Interviewer: The target is a stress-response A/B barrel domain-containing protein from Acidobacteriota.

Target sequence: MVSHVVLLKPRATLTERELNALLDSMRVAFTGIPEIKRVRIGKRILLGRGYETQMAEHFEYSAIIEFDSEADLRVYLDHPQHQELGRRFFESVDAALVYDYTTVDAGCVTDLL

Starting nanobody sequence: QVQLQESGGGLVQAGGSLRLSCTTSGLTSSISVMSWFRQAPGEEREFVGAILLIFDYTDYADSVKGRFTISRDNAKNTFYLQMNSLKTEDTAVYYCAASKKIGGRRVEDIDYWGQGTQVTVSS

This is the structural model for those sequences.
Amino acid sequence: MVSHVVLLKPRATLTERELNALLDSMRVAFTGIPEIKRVRIGKRILLGRGYETQMAEHFEYSAIIEFDSEADLRVYLDHPQHQELGRRFFESVDAALVYDYTTVDAGCVTDLL
Amino acid sequence: QVQLQESGGGLVQAGGSLRLSCTTSGLTSSISVMSWFRQAPGEEREFVGAILLIFDYTDYADSVKGRFTISRDNAKNTFYLQMNSLKTEDTAVYYCAASKKIGGRRVEDIDYWGQGTQVTVSS
């Protein structure tokens, strides 16, 4: 299992219509690429916890995208809809962080060694 | 202490090709976009093209689309602007630029500038 983890900060000057268009383009891209096994898109919640004040940046949205293999992730990264999503990010996103992980169930955590 | 240094400028005949290089140092994970801008005498700096690093997505000004290509060599910390089918109106000082935010099309988006390299296209 491979996870592609994205944190993103939409441009602060987006109108509600533009933000909806950005989120809709993500929906279209993620539902249109068959190599994606699972995707979860999240909106940040704030609980008043101390760790929140230590974060240097506020990323309003997340996407967690799961693949069966690194090979499937590479197919996604080269997909035309991924390139279109890059264009949408360039137009509408202020910042993003992206990390790729080999992931296992919690009972198998030592398999990451 | 991000530093950008352009090279590869010079005199070239119309229809010819030239490749510019931008060697980077101190570039960190905080940089999202590398861009090329140009400035002709008496003009303001104008956007030429950019690469969004997390996607390898490239975008170009309409005036250069299809003729110019941005690429990178991560092992050498170098970004390239390949310029083909050059025209006399491409004559300008070319600047490598970097931005922390995913902007990079506008001068005000840029956090770091190179010193510039002159490209002169003769007829």
């Amino acid at each position: 299992m491979v996870s592609h983890v994205v944190l993103l900060k939409p441009r602060a000057t987006l109108t509600e219509r533009e933000l909806n268009a950005l989120l809709d383009s993500m929906r279209v891209a993620f539902t249109g690429i068959p190599e994606i096994k699972r995707v979860r898109i999240g909106k940040r919640i704030l609980l008043g916890r101390g760790y929140e004040t230590q974060m240097a940046e506020h990323f309003e949205y997340s996407a967690i995208i799961e693949f069966d293999s690194e090979a499937d992730l590479r197919v996604y990264l080269d997909h035309p809809q991924h390139q279109e999503l890059g264009r949408r990010f360039f137009e509408s996103v202020d910042a993003a962080l992206v990390y790729d992980y080999t992931t296992v169930d919690a009972g198998c955590v030592t398999d990451l060694l | 202490q991000v530093q950008l240094q352009e090279s590869g400028g010079g005199l070239v005949q119309a229809g010819g090709s030239l490749r510019l290089s931008c060697t980077t140092s101190g570039l960190t994970s905080s940089i999202s976009v590398m861009s090329w801008f140009r400035q002709a005498p008496g003009e303001e700096r104008e956007f030429v093209g950019a690469i969004l690093l997390i996607f390898d997505y490239t975008d170009y000004a309409d005036s250069v689309k299809g003729r110019f290509t941005i690429s990178r060599d991560n092992a050498k910390n170098t970004f390239y602007l390949q310029m083909n089918s050059l025209k006399t109106e491409d004559t300008a000082v070319y600047y490598c630029a970097a931005s922390k935010k995913i902007g990079g099309r506008r001068v005000e988006d840029i956090d770091y500038w190179g010193q510039g390299t002159q490209v002169t296209v003769s007829s």

Designer: Every structure and binding outcome here is a prediction drawn from a modelled interface, not a measurement.

Interviewer: Numbering sequentially along each chain, the first candidate is F55N+Y57R in the nanobody's CDR2. F55 lies against target H82, L85, G86 and F89, and Y57 against G86, R87 and F90. What happens?

Designer: The pair is predicted to destabilize the complex severely, leaving no reliable binding arrangement. It probably strips aromatic cover from a target helix and may put a positive charge near target R87, though the two effects cannot be separated.

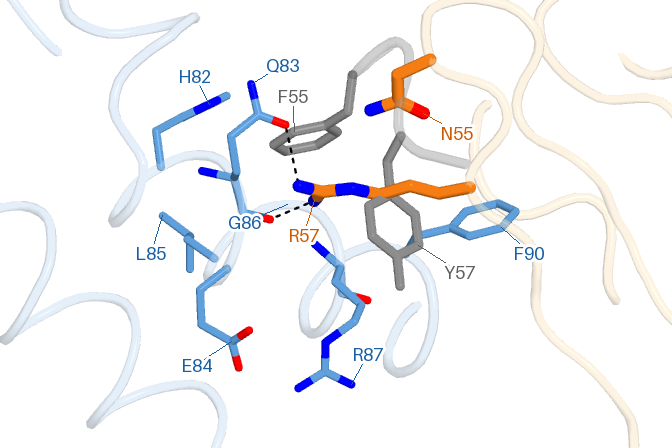
F55N+Y57R near target H82, L85, G86, R87 and F90, with old side chains gray, new ones orange and target residues blue. Throughout, dashed lines are the polar contacts of just the one model drawn; the discussion ignores those that don't recur across predictions.

Interviewer: What about I102M+R105T in CDR3? Both original residues touch target F90. I102 also contacts strand residues V93, D94 and A95, with a backbone-to-backbone hydrogen bond to D94.

Designer: This is predicted to destabilize the complex. M102 keeps the strand contacts and hydrogen bond and reaches A96, but leaves F90, which T105 still touches. Losing isoleucine's fit against that ring may matter, but this pair alone cannot show it.

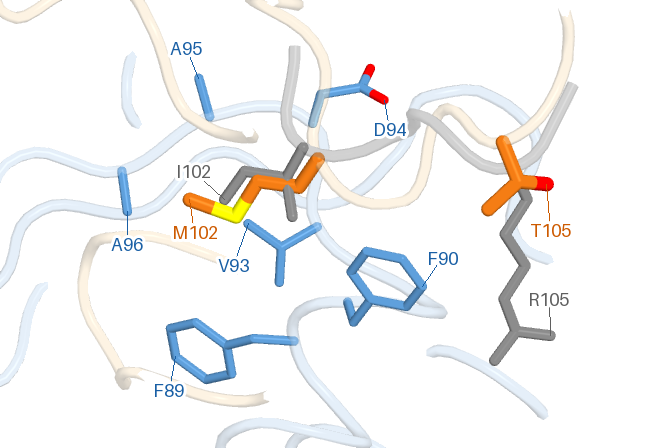
I102M+R105T beside target F90, V93, D94, A95 and A96.

Interviewer: And D59F+I102N? D59 in CDR2 rests against target F90, while I102 spans F90 and the strand.

Designer: The prediction is strong destabilization, with no dependable placement of the nanobody. Polar asparagine may suit that largely nonpolar patch poorly, and phenylalanine could crowd F90. Either could be responsible.

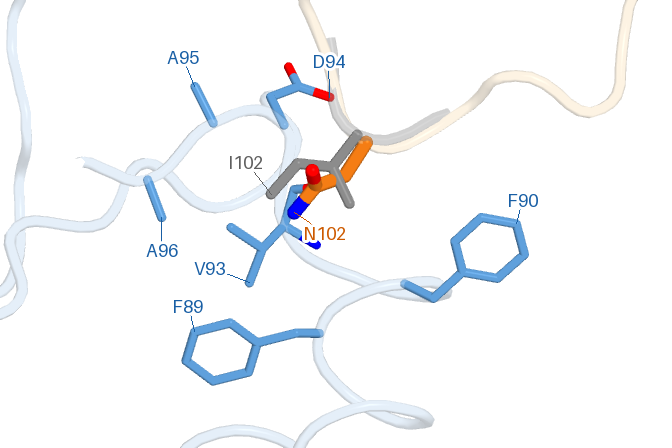
I102N, from D59F+I102N, near target F90, V93, D94 and A95.

Interviewer: How does I102M fare alone, at that same junction of target F90 and the strand?

Designer: It is predicted to destabilize the complex greatly, and the binding geometry becomes uncertain. Methionine is hydrophobic too, so isoleucine's compact, branched shape probably matters. The contacts don't explain why the loss is milder alongside R105T.

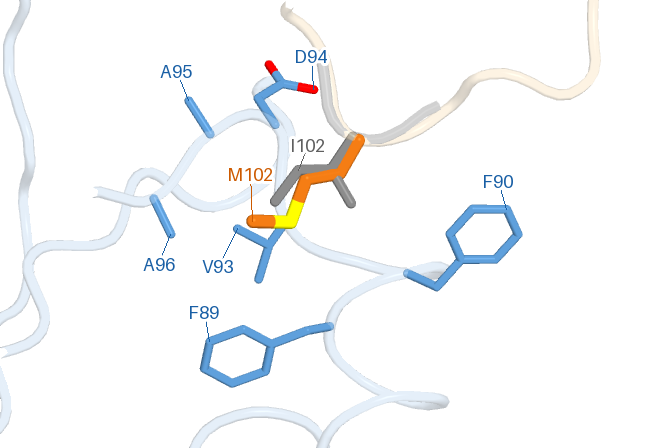
I102M beside target F90, V93, D94 and A95.

Interviewer: Take L52F+R105Y. L52 in CDR2 and R105 in CDR3 both meet target F90.

Designer: Together they are predicted to destabilize the complex heavily, and no trustworthy arrangement emerges. Aromatic rings can stack favorably, but the nanobody already surrounds F90 and may have no room for more.

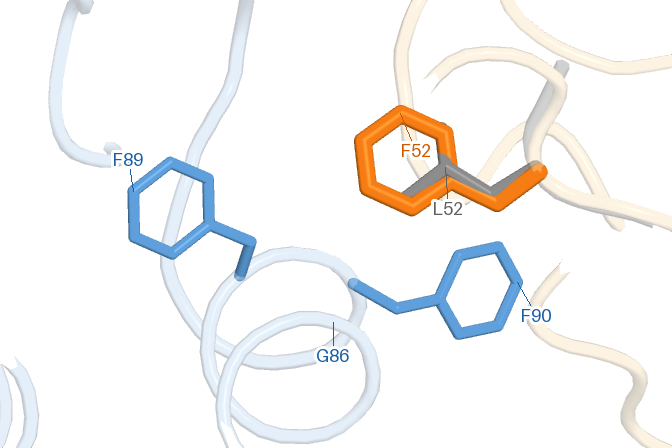
L52F, from L52F+R105Y, near target G86, F89 and F90.

Interviewer: What of F55L+Y57H, where the original rings cover the target helix from H82 to F90?

Designer: A large destabilization is predicted, without a credible docking position. Leucine stays hydrophobic and histidine aromatic, but both are smaller than what they replace. At least one site may need its original shape.

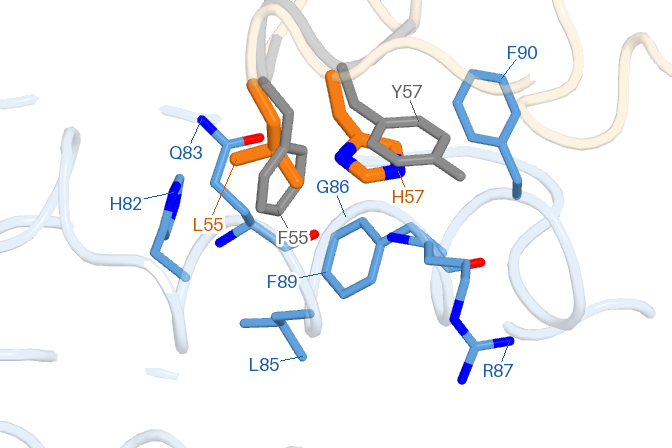
F55L+Y57H along target H82, L85, G86, R87, F89 and F90.

Interviewer: Now R105T alone, replacing an arginine that leans on target F90?

Designer: Predicted stability is essentially unchanged, and the starting design remains the running best. Threonine still touches F90, so arginine's length and charge appear dispensable. That also points to I102M as the cause of their joint loss.

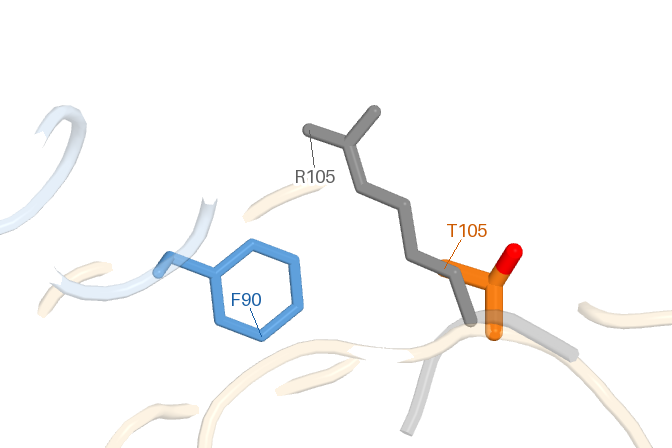
R105T next to target F90.

Interviewer: And I102L? The isoleucine contacts target F90, V93, D94 and A95, and leucine is its isomer.

Designer: Even this is predicted to destabilize the complex sharply, with no well-defined binding mode. Isoleucine branches closer to the backbone, which may both fill the site and favor the extended conformation that pairs with D94.

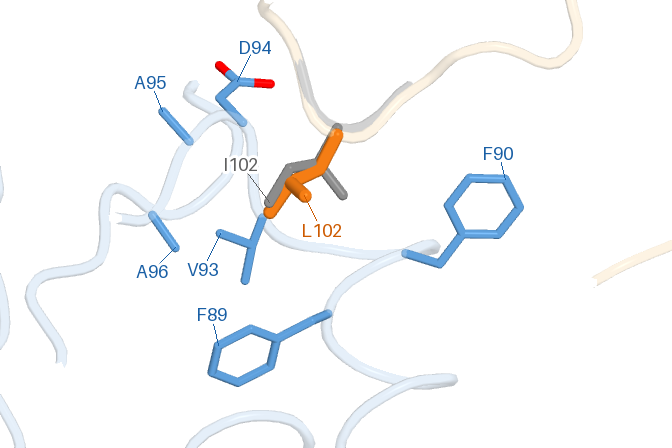
I102L near target F90, V93, D94 and A95.

Interviewer: The next candidate is T28I+I110A, in CDR1 and CDR3 respectively. Neither original residue touches the target consistently.

Designer: The pair is predicted to stabilize the complex and becomes the running best. Neither new residue makes a steady contact, so the contacts don't explain the gain. An effect on loop shape is possible, but neither replacement can be credited individually.

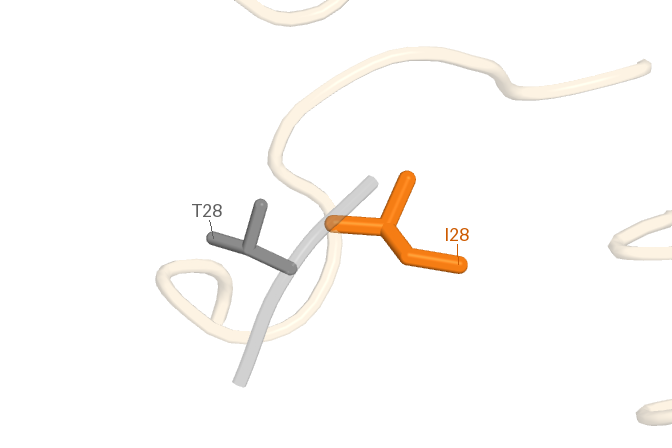
T28I, from T28I+I110A, with no target residue close enough to draw.

Interviewer: On that background, what does G103R do? This CDR3 glycine only grazes target R11 and F90.

Designer: It is predicted to stabilize the complex, so it joins T28I+I110A in the running best. R103 forms a salt bridge with target D94 and lies against R11, in a target loop. Elsewhere, nanobody A50 loses contact with F90, and L52 with F89. The salt bridge plausibly outweighs both those losses and the nearby positive charge of R11.

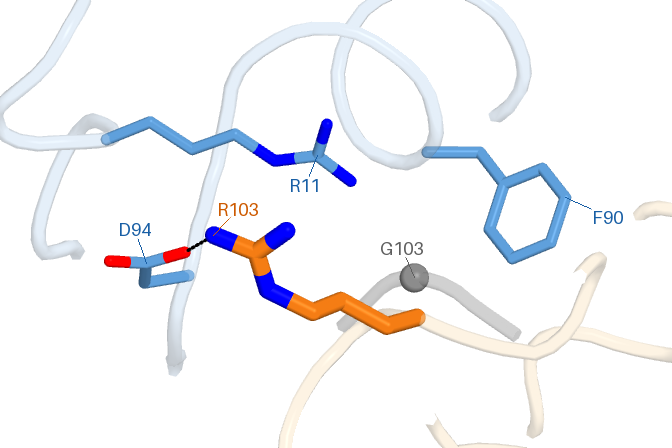
G103R among target R11, F90 and D94.

Interviewer: What if R105F changes the arginine beside target F90?

Designer: Compared with the running best, it is predicted to destabilize the complex substantially. F105 still touches F90, so the contacts offer no clear explanation. Since threonine is tolerated in the starting design, a rigid, bulky ring may be what fits poorly.

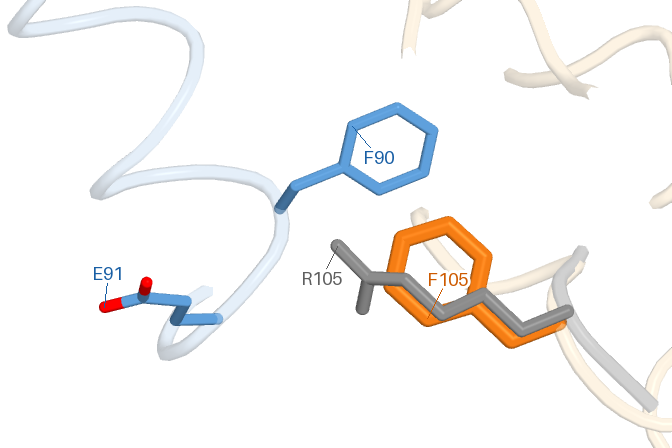
R105F beside target F90 and E91.

Interviewer: Consider F55Y+Y57T. In the running best, F55 contacts target H82, L85, G86 and F89, and its backbone hydrogen-bonds to Q83. Y57 covers G86, R87 and F90.

Designer: These replacements are predicted to destabilize the complex by a wide margin. Y55 keeps H82 and F89, hydrogen-bonds to target H4 and reaches L77 and V98, but gives up L85, G86 and the Q83 bond. T57 retains its predecessor's partners. Nanobody L52 and I54 gain F89 and A50 regains F90, while R105 loses it. The interface seems to shift, and the new contacts may not make up for the original rings' fit on the helix.

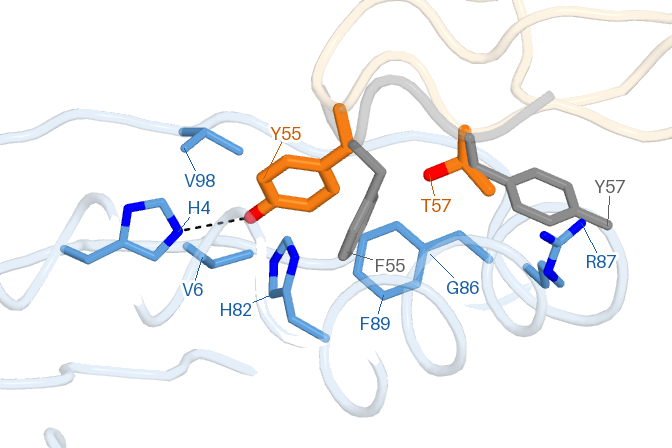
F55Y+Y57T near target H4, H82, G86, R87, F89 and V98.

Interviewer: How about D56Y+R105W? D56 in CDR2 just brushes target Q83, and R105 sits against F90.

Designer: Here the complex is predicted to be strongly destabilized. Y56 still only brushes Q83 and W105 still meets F90, but the backbone bond from F55 to Q83 disappears. The result fits an aversion to rings at 105, although D56Y could also disturb CDR2.

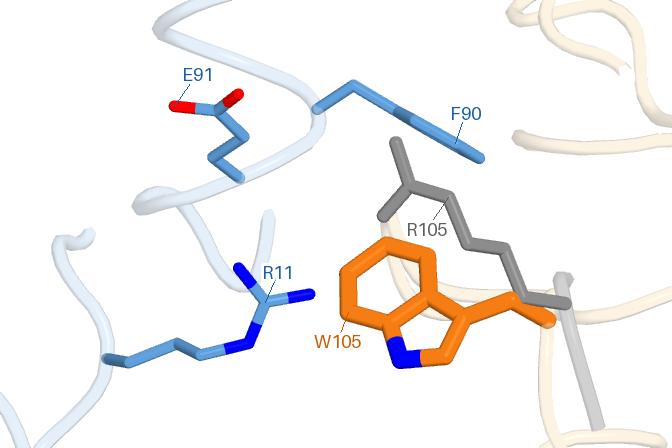
R105W, from D56Y+R105W, near target R11, F90 and E91.

Interviewer: And R103I+G104N in CDR3? R103 pairs with target D94 and contacts R11, while G104 has only a faint contact with F90.

Designer: The change is predicted to destabilize the complex considerably. I103 cannot form the salt bridge and scarcely reaches D94. N104 settles against F90, while R105 loses that contact. The missing charge pair is a likely cause, though replacing a flexible glycine may also strain the loop.

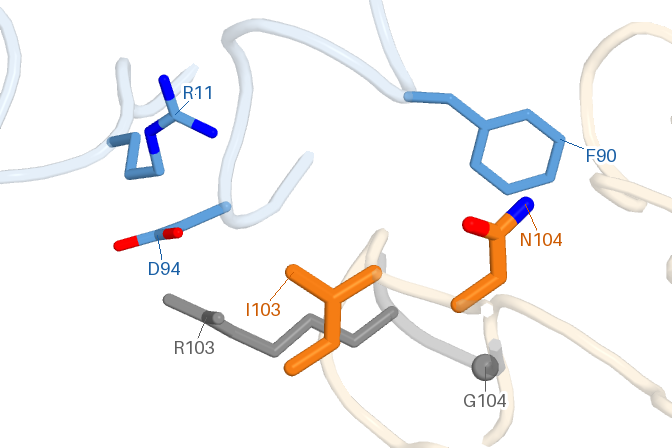
R103I+G104N beside target R11, F90 and D94.

Interviewer: What about L52Y+R105V, at two positions flanking target F90?

Designer: Severe destabilization is predicted, and the nanobody has no convincing placement. As with L52F, a ring at 52 may crowd the site, but both candidates also change 105, so that remains an inference.

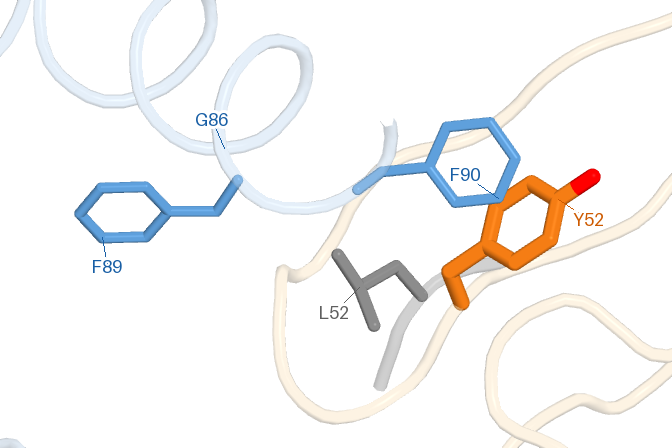
L52Y, from L52Y+R105V, near target G86, F89 and F90.

Interviewer: And R106S, at a CDR3 arginine with no lasting target contact?

Designer: It is predicted to leave the complex about as stable as before, and is not carried forward. Serine makes no steady contact either, suggesting this side chain contributes little to the interface.

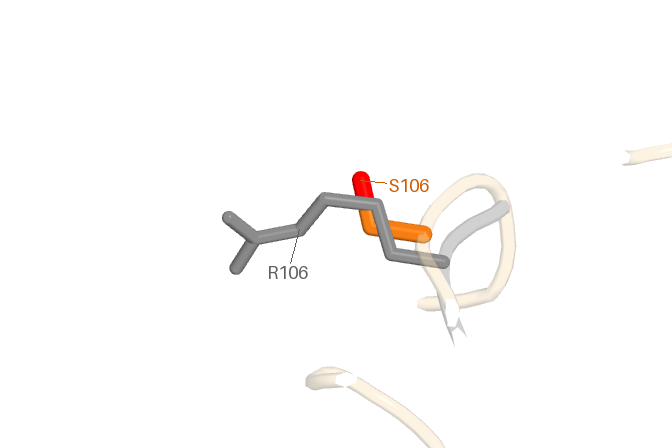
R106S, with no target residue near enough to show.

Interviewer: Which design comes out best overall?

Designer: The one carrying T28I+G103R+I110A. Its complex is predicted to be far more stable than the starting one, with moderate confidence in the modelled interface.

Final nanobody sequence: QVQLQESGGGLVQAGGSLRLSCTTSGLISSISVMSWFRQAPGEEREFVGAILLIFDYTDYADSVKGRFTISRDNAKNTFYLQMNSLKTEDTAVYYCAASKKIRGRRVEDADYWGQGTQVTVSS

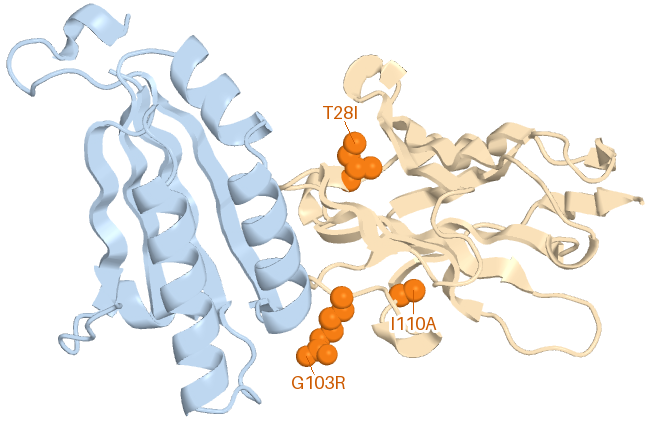
The whole final complex, with the target pale blue, the nanobody pale orange and the side chains changed by T28I+G103R+I110A as orange spheres.

Interviewer: So what does this target want from a binder?

Designer: The predictions favor a close fit around target F90, supplied by nanobody V33, L52, Y57, D59, I102 and R105. They favor keeping the aromatic F55 and Y57 along the target helix, with I54 against target V98. Position 102 prefers isoleucine, whose backbone hydrogen-bonds to target D94 and R11 in the final model, and 103 benefits from an arginine that pairs with D94. Away from the contacts, T28I+I110A is favored as a pair.

Position 105 tolerates threonine and 106 serine, without gain. The predictions argue against rings at 105, probably also at 52, against replacing F55 and Y57 together, and against even conservative replacements of I102.